# Building a minibinder against a bacterial acetyltransferase, one mutation at a time

The target is a ribosomal-protein-serine acetyltransferase from Actinomycetes; the sequence shown may be one domain of it.

Target sequence: MREPLADLATADPDLRLVELTATDARDYHDLLRRSHVHLTEFGDYDREVDSTFEEILAHFEKPADRHHRYGIRLSDRLIGRIDLNPVDPPRYSIGYWLGVDALGRGYATLAAQALITHAGAHLAATEIYAGVTHGNHRSVAVLARLGFTQVADFDEYTRFRRRLDDRLSPEGAQPEA

Starting binder sequence: MEELEKERIRFRFGFGFSQIARIVERKMREAGKETVTLEELKKMLSEKDYKEVLFFLPELRED

Here is the predicted structure of the unmutated complex.
């Protein structure tokens, strides 16, 4: 039996990460529908925005296993989603989206920073990967603010990485003189 | 590794997976397939994209 994920605080006291469950399915479906144009701009979520309520409910009723599925909540309102998924621990990947009404307010950066901090502190993560579809400059800017750097380029997207164990660098621990 | 390349794989698709998962889902849908072998994927993808599938494979496959 899997334990629920704990809520994660962010630097904004009104913004929290809360595990997505089947009880979110109606709000999630409504959010996808309101945000259809924005979410399909680069082709990333074409299938997801066309999901029925029943398909979304079924998705959340499946066990998450080792995947960490969070709703991004502003106060008590669902405004997006952020996931942390094992690639090969201690290496993880992160992915997120925001609803159209939440764009341009720094919420993606705040949510991702909180999740990355959690991953380093509680999952011993040493590397976080993220992919950005070509042309999505907003997401590149978010990742840059979060300390990600480009590590590979593919036909349709670029892979970015943030290393989390730099604070433990032996070279940085010794003063020169 | 020849046996692993011929194994039929069911991929996880859906919300919050990597961009390579989206590309694989699209390629499989265009081919009308619910499962594929790695050998089949290698023919569907560029060399770079195929190596990316291998890198993310533990995230992408169903158990």
């Amino acid at each position: 039996m899997r334990e629920p994920l704990a809520d994660l605080a962010t630097a904004d006291p009104d913004l929290r990460l809360v595990e997505l469950t089947a009880t979110d399915a109606r709000d999630y479906h409504d959010l996808l529908r309101r945000s259809h144009v924005h979410l399909t701009e680069f082709g990333d979520y074409d299938r997801e925005v066309d999901s029925t309520f029943e398909e979304i409910l079924a998705h959340f009723e499946k066990p998450a296993d080792r995947h960490h599925r969070y709703g991004i909540r502003l106060s008590d309102r669902l405004i997006g989603r952020i996931d942390l998924n094992p690639v090969d621990p201690p290496r993880y990947s992160i992915g997120y989206w925001l609803g159209v009404d939440a764009l341009g307010r720094g919420y993606a950066t705040l949510a991702a920073q909180a999740l990355i901090t959690h991953a380093g502190a509680h999952l011993a993560a040493t590397e976080i990967y993220a992919g950005v579809t070509h042309g999505n400059h907003r997401s590149v800017a978010v990742l840059a603010r979060l300390g990600f750097t480009q590590v590979a380029d593919f036909d349709e997207y670029t892979r970015f990485r943030r290393r989390l164990d730099d604070r433990l660098s032996p070279e940085g621990a010794q003063p020169e003189a | 590794m020849e046996e692993l390349e011929k194994e039929r794989i069911r991929f996880r698709f859906g919300f919050g997976f990597s961009q390579i998962a989206r590309i694989v889902e699209r390629k499989m849908r265009e081919a009308g397939k619910e499962t594929v072998t790695l050998e089949e994927l290698k023919k569907m993808l560029s060399e770079k994209d195929y190596k990316e599938v291998l890198f993310f494979l533990p995230e992408l496959r169903e158990d």

Every structure and every binding outcome described here is a computed estimate, not a measurement, and would need to be confirmed by experiment.

## 1. Ser18→Asn

Ser18 of the binder sat in the loop just before helix 1. It made no steady contact with the target, so the mutation exchanged one small polar side chain for a slightly larger one at a quiet spot.

Computed binding went up, and Asn18 was carried forward into the working design. The new side chain had no steady target contact either. The one visible gain was elsewhere: Lys48, on helix 3 of the binder, now formed a salt bridge with the target's Asp155. Nothing in the contacts ties that to residue 18, so the cause of the improvement stays open.

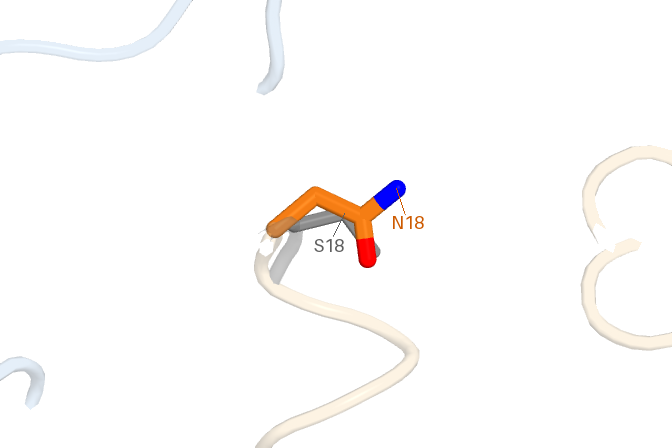
Ser18→Asn in close-up, with the old side chain in gray and the new one in orange; target residues would be blue, but none is close enough to be drawn. Here and below, any dashes link polar atoms that lie close in one sampled model; the text goes by what most predictions agree on, which may be fewer bonds.

## 2. Phe55→Met / Glu59→Gln

Both residues were on helix 3 of the binder. Phe55 lay against the target's Val87, Tyr129 and Arg159. Glu59, near the end of the helix, touched target Asn85 and hydrogen-bonded to it. The mutations replaced an aromatic ring with a flexible thioether chain, and a charged acid with its neutral amide.

This mutant ranked better than the working design and took its place. Met55 kept only Tyr129. Gln59 hydrogen-bonded through its side chain to the backbone of target Asn85 and Pro86, and also to Ser93. In the binder's loop, Phe17 left the target's His67 for Tyr45, Arg81 and Asp83, while Gly16 lost its backbone hydrogen bond to Asn85 and Ile20 lost Tyr157. An amide can both give and accept hydrogen bonds, which may suit this polar stretch, but the two mutations were never tested apart.

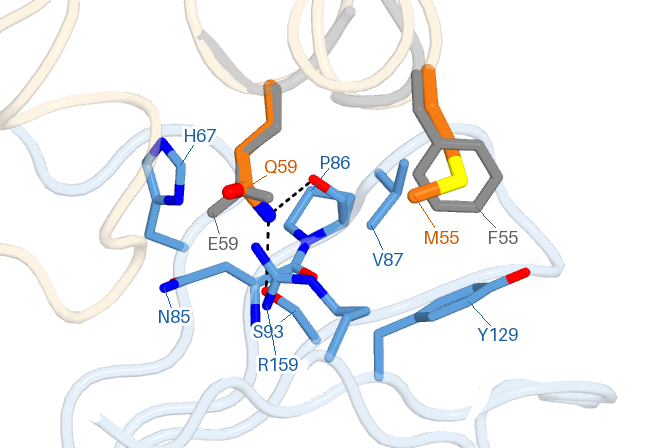
Phe55→Met and Glu59→Gln, shown with target residues His67, Asn85, Pro86, Val87, Ser93, Tyr129 and Arg159.

## 3. Phe15→Trp

Phe15, in the binder's loop ahead of helix 1, rested against Glu48, Ile56 and His59 on the target's helices. Tryptophan is also aromatic, but bulkier.

The mutant ranked worse, and the working design was kept. Trp15 held all the old contacts and added the target's Tyr28 and Ser51. Around it, however, the loop rearranged: Phe17 gave up Tyr45, Arg81 and Asp83 for His67 and Asn85, while Asn18 gained a hydrogen bond to Tyr157. The larger ring may have fitted only by disturbing its neighbors, so that more contact at one position did not mean better predicted binding overall.

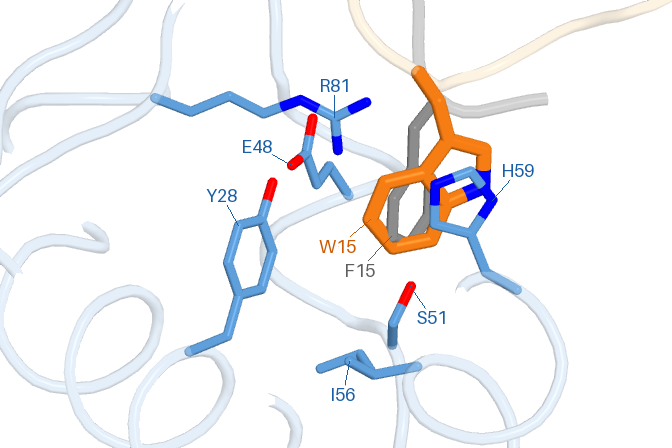
Phe15→Trp, shown with target residues Tyr28, Glu48, Ser51, Ile56, His59 and Arg81.

## 4. Arg26→Tyr / Asp49→Gln

Arg26, on helix 1 of the binder, formed a salt bridge with the target's Glu156. Asp49, on helix 3, made only glancing contact with Phe154. One mutation therefore removed a positive charge that had a partner, and the other removed a negative charge that had none.

Computed binding rose, and both mutations entered the working design. Tyr26 had no steady target contact, so the salt bridge was simply gone. Gln49 now lay against Phe154. Elsewhere, the backbone of Gly14 hydrogen-bonded to target Arg47, Pro58 reached Asp88, and Gln59 reached Val87. Asp49 had begun close to the target's acidic Asp155, so losing its negative charge may have eased a repulsion. The pair was tested together, and neither mutation can be given the credit alone.

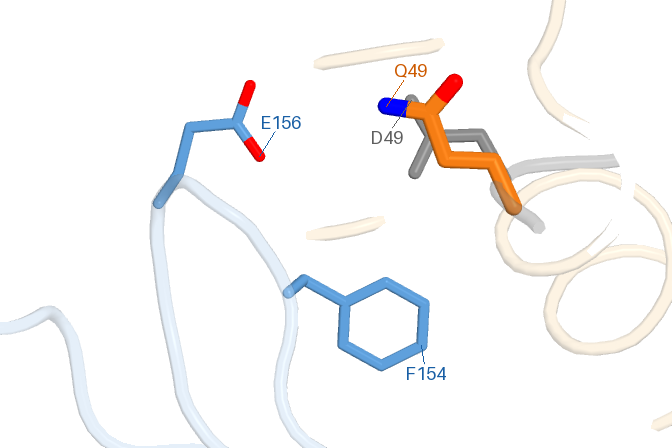
Asp49→Gln, shown with target residues Phe154 and Glu156.

## 5. Phe15→Tyr

In the working design, Phe15 now touched the target's Arg47, Glu48, Ser51, Ile56 and His59. Tyrosine keeps the ring and adds a hydroxyl group.

There was next to no change in computed binding, and the working design stayed as it was. Tyr15 hydrogen-bonded to Ser51, reached Tyr28 and let go of Arg47. Two binder arginines also gained partners: Arg12 a salt bridge with Asp65, and Arg22 a hydrogen bond to Thr133. Against that, Gly14 lost its hydrogen bond to Arg47, Gln49 lost Phe154, and Pro58 lost Asp88. Gains and losses may roughly have cancelled.

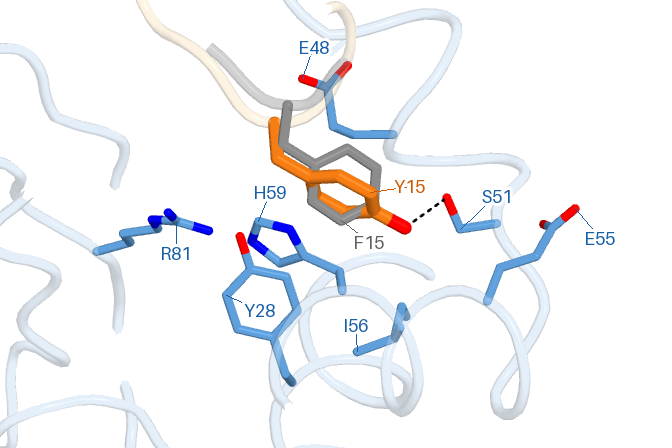
Phe15→Tyr, shown with target residues Tyr28, Glu48, Ser51, Glu55, Ile56, His59 and Arg81.

## 6. Glu52→Leu

Glu52, on helix 3 of the binder, did several jobs at once. It formed a salt bridge with the target's Arg159, hydrogen-bonded to Tyr157, and lay against both Tyr157 and Phe154. Leucine is of broadly similar size but carries no charge.

Computed binding fell sharply, and the mutation was dropped. The model could no longer place the binder reliably on the target, so there are no new contacts to read. Leucine can make neither a salt bridge nor a side-chain hydrogen bond, and losing both at a residue facing Arg159 is the likely reason.

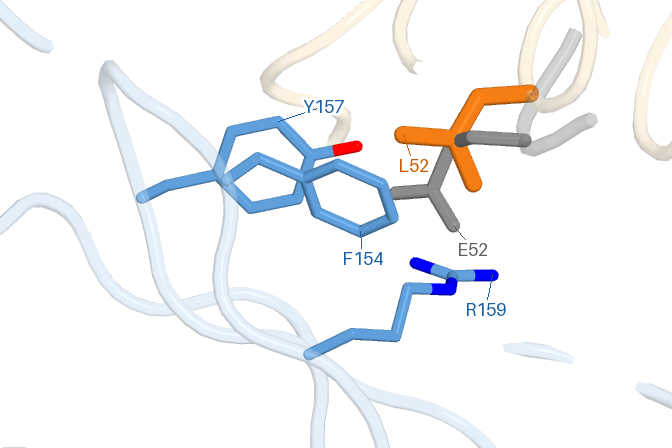
Glu52→Leu, shown with target residues Phe154, Tyr157 and Arg159.

## 7. Met55→Ser / Pro58→Gln

Both positions were on helix 3. Met55 rested on the target's Tyr129, and Pro58 touched Asp88. The mutations put small, polar serine in place of a long hydrophobic side chain, and flexible glutamine in place of rigid proline.

The mutant ranked far worse, and the working design was kept. No dependable placement was predicted, so the new side chains cannot be assigned contacts. Serine is probably too short and too polar to replace methionine against an aromatic ring, though the share owed to Pro58→Gln is unknown.

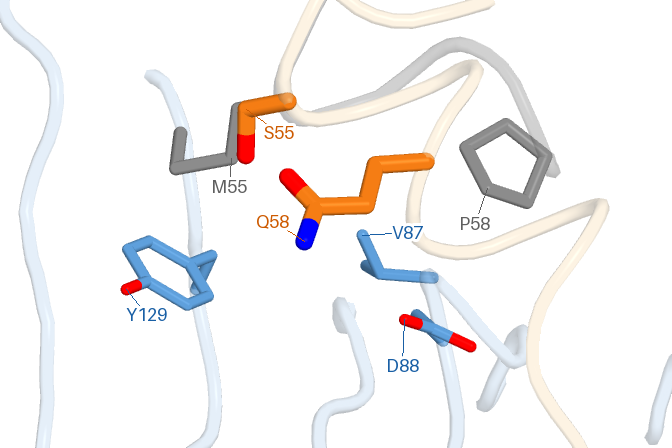
Met55→Ser and Pro58→Gln, laid onto the pose of the earlier design, with target residues Val87, Asp88 and Tyr129.

## 8. Phe17→Met

Phe17, in the binder's loop, had a broad set of neighbors on the target: Tyr45, Arg81, Asp83, Gly95, Tyr96 and Trp97. Methionine is hydrophobic too, but it is slimmer and has no ring.

Predicted binding came out about level, and Phe17 was retained. This is surprising beside the contacts, because Met17 gave up all of those neighbors and only grazed Arg47. The contacts do not explain why so little was lost. They do warn against judging a residue's importance by how much it touches.

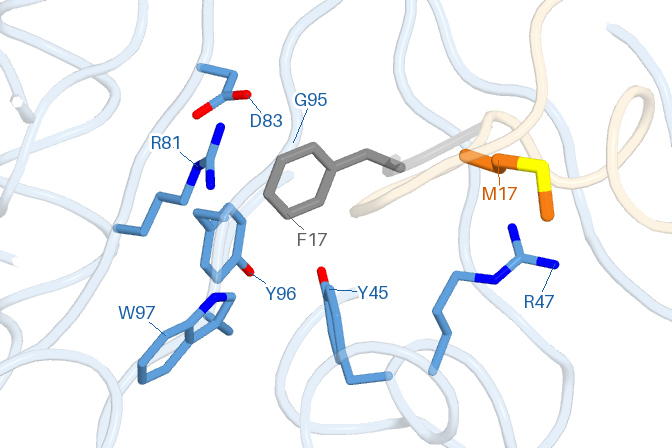
Phe17→Met, shown with target residues Tyr45, Arg47, Arg81, Asp83, Gly95, Tyr96 and Trp97.

## 9. Phe17→Ile / Pro58→Tyr

The same loop phenylalanine, with the same neighbors, was now changed to a shorter, branched side chain. At the same time Pro58, beside the target's Asp88 on helix 3, became a large aromatic residue.

Here computed binding dropped steeply, and neither mutation was kept. The binder again had no trustworthy placement. Since losing the ring at position 17 had cost little with methionine, the missing aromatic group is not a sufficient explanation. The fault could lie with isoleucine's shape, with Tyr58, or with the two together.

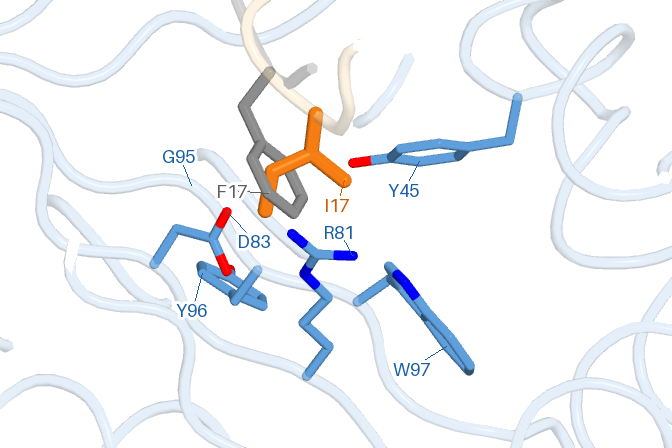
Phe17→Ile, shown with target residues Tyr45, Arg81, Asp83, Gly95, Tyr96 and Trp97.

## 10. Phe15→Leu / Gln19→Trp

Phe15 held its place against the target's Arg47, Glu48, Ser51, Ile56 and His59. Gln19, on helix 1, used its side chain to hydrogen-bond to the backbone of Gly131 and to Thr133, and it also touched Gly131 and Tyr157.

The mutant ranked worse, leaving the working design unchanged. Leu15 kept Glu48, Ile56 and His59 but lost Arg47 and Ser51. Trp19 kept the hydrogen bond to Thr133 and touched Thr133, Glu156 and Tyr157, but its bond to the Gly131 backbone was gone. Phe17 also lost Arg81 and Asp83. Trading an amide for a mostly hydrophobic ring beside an exposed backbone may have been costly, though Phe15→Leu could have contributed as well.

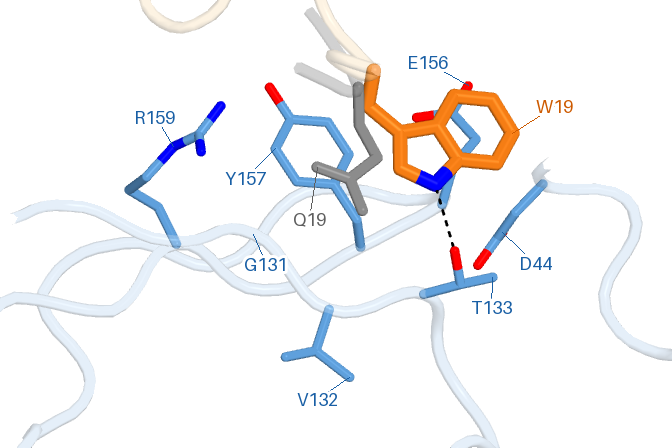
Gln19→Trp, shown with target residues Asp44, Gly131, Val132, Thr133, Glu156, Tyr157 and Arg159.

## 11. Phe15→Asn / Phe17→Thr

This mutant replaced both loop phenylalanines, with the target neighbors already described, by small polar residues.

Computed binding went down, and both phenylalanines stayed. Asn15 did no more than brush Glu48, and Thr17 touched only Gly95. Arg12 gained a hydrogen bond to His67, while Gly14, Pro58 and Gln59 lost their contacts with Arg47, Asp88 and Val87. The likely reason is lost hydrophobic surface, although the two positions cannot be separated here.

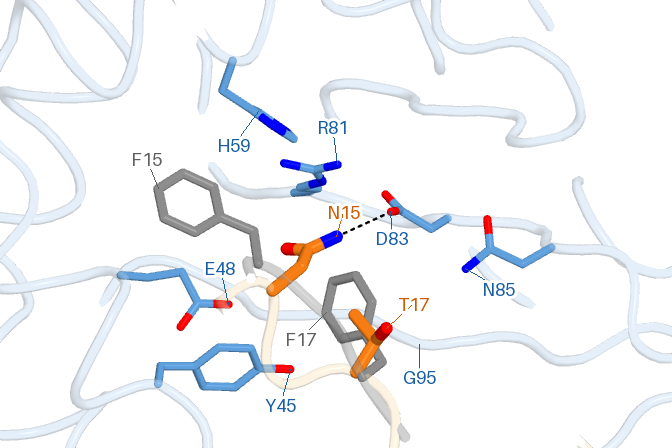
Phe15→Asn and Phe17→Thr, shown with target residues Tyr45, Glu48, His59, Arg81, Asp83, Asn85 and Gly95.

## 12. Lys48→Ile

Lys48, on helix 3, hydrogen-bonded through its side chain to the backbone of the target's Asp153 and lay along Phe154. Isoleucine could keep the second role but not the first.

The prediction scarcely moved, and Lys48 remained. Ile48 still rested on Phe154, without the hydrogen bond. A hydrophobic side chain suits an aromatic neighbor, which may have made up for the lost polar contact.

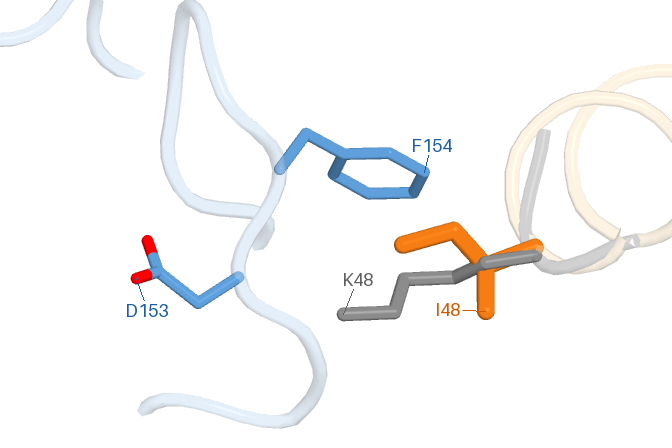
Lys48→Ile, shown with target residues Asp153 and Phe154.

## 13. Asn18→Glu / Phe56→Glu

By this stage Asn18 hydrogen-bonded to the target's Arg159. Phe56, on helix 3, lay against Val87, Tyr129 and the same Arg159. Both became glutamate, which might in principle pair with that arginine.

Instead, the mutant ranked far below the working design and was set aside. The model gave no reliable placement. Putting a charge where an aromatic ring had covered Val87 and Tyr129 probably cost more than any attraction to Arg159 returned, but the part played by Glu18 is unknown.

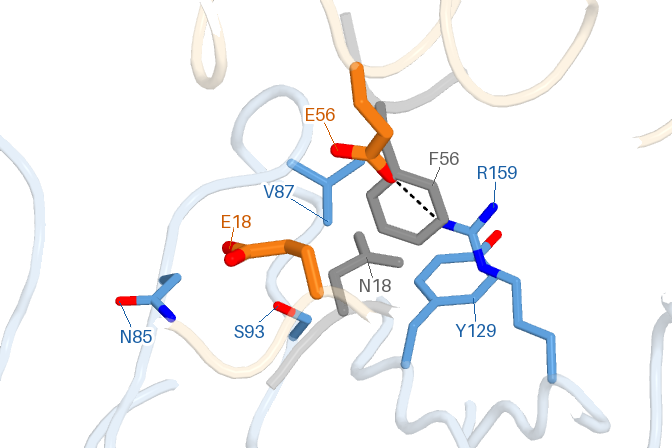
Asn18→Glu and Phe56→Glu, shown with target residues Asn85, Val87, Ser93, Tyr129 and Arg159.

## 14. Ile20→Leu

Ile20, on helix 1, only skimmed the target's Tyr157 and Arg159. Leucine has the same atoms in a different branching pattern.

Even so, the mutant ranked worse, and Ile20 was kept. Leu20 skimmed the same two residues. The differences lay nearby: Asn18 lost its hydrogen bond to Arg159, Glu52 no longer lay against Tyr157, and Ile23 picked up Glu156. The altered shape may have nudged these neighbors, but the contacts do not settle it.

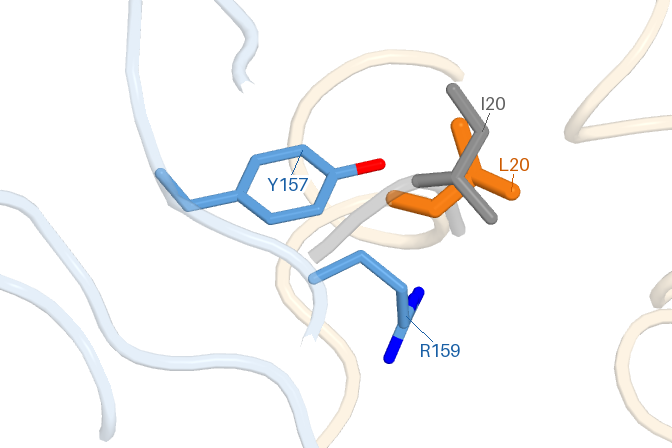
Ile20→Leu, shown with target residues Tyr157 and Arg159.

## 15. Arg12→Leu / Gln19→Val

Arg12, in the loop, sat near the target's Arg66, a pairing of like charges. Gln19 still had its hydrogen bonds to Thr133 and the Gly131 backbone. Both mutations replaced polar side chains with hydrophobic ones.

Computed binding fell by a wide margin, and the working design stood. The binder settled in a shifted position. Leu12 touched Arg47, and Val19 touched Gly131, Val132 and Tyr157 but made no hydrogen bonds. Relieving the Arg12–Arg66 repulsion evidently did not rescue the mutant, and the loss of Gln19's polar contacts is a plausible cause.

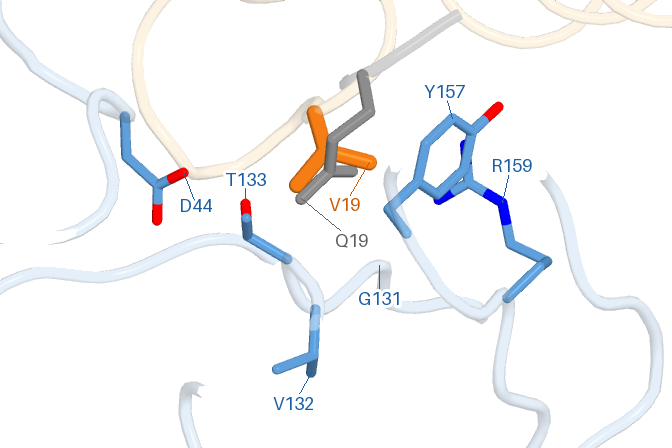
Gln19→Val, shown with target residues Asp44, Gly131, Val132, Thr133, Tyr157 and Arg159.

## 16. Arg22→Met

Arg22, on helix 1, formed a salt bridge with the target's Asp44. Methionine has similar reach but no charge.

The mutant ranked worse and was not adopted. Met22 still touched Asp44, but only as an uncharged neighbor. Arg12 gained a salt bridge with Asp65, yet Gly14 lost its hydrogen bond to Arg47 and Pro58 lost Asp88. The missing charge pair is the simplest explanation.

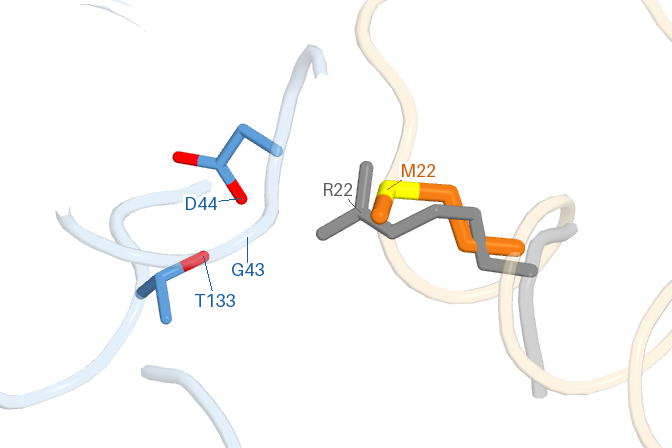
Arg22→Met, shown with target residues Gly43, Asp44 and Thr133.

## The final design

The best design overall was the one reached with the fourth mutant. It carries Ser18→Asn, Arg26→Tyr, Asp49→Gln, Phe55→Met and Glu59→Gln, and it ranked far better than the start in predicted binding.

Final binder sequence: MEELEKERIRFRFGFGFNQIARIVEYKMREAGKETVTLEELKKMLSEKQYKEVLMFLPQLRED

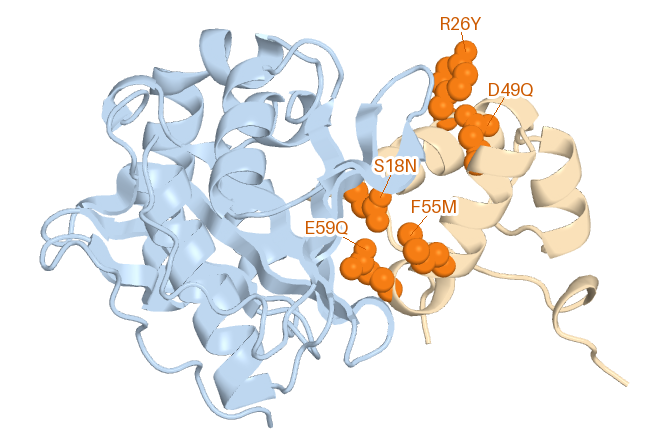
The whole final complex, with the target in pale blue, the binder in pale orange, and the side chains that differ from the start as orange spheres.

## What this target wants from a binder

The predictions favor a hydrophobic core edged with well-placed polar groups. At position 15, a phenylalanine or tyrosine suits the target's Glu48, Ile56 and His59; tryptophan ranked worse, as did mutants containing leucine or asparagine there. Position 17 is more forgiving, since methionine matched phenylalanine, but the mutants containing isoleucine or threonine fell behind.

On helix 3, Glu52 is the clearest requirement: an acid that meets Arg159 and Tyr157. Methionine at 55 and phenylalanine at 56 cover Tyr129 and its surroundings, and the mutants that put serine or glutamate there fared very badly, though each also carried a second mutation. Gln59 suits the polar edge around Pro86 and Ser93. Position 48 accepts either lysine or isoleucine beside Phe154.

On helix 1, Arg22 should keep its positive charge for Asp44, and Ile20 is best left alone. Gln19 appears valuable for its hydrogen bonds to Gly131 and Thr133, but it was only ever changed alongside another residue. The same doubt covers Pro58.

What to avoid, then, is removing a charge that has a partner at 22 or 52, placing small or charged side chains against the hydrophobic patch, and assuming that a bigger side chain or more contact will bind better. Arg26 is a reminder that such rules have limits: its salt bridge was lost in a mutant that still ranked better.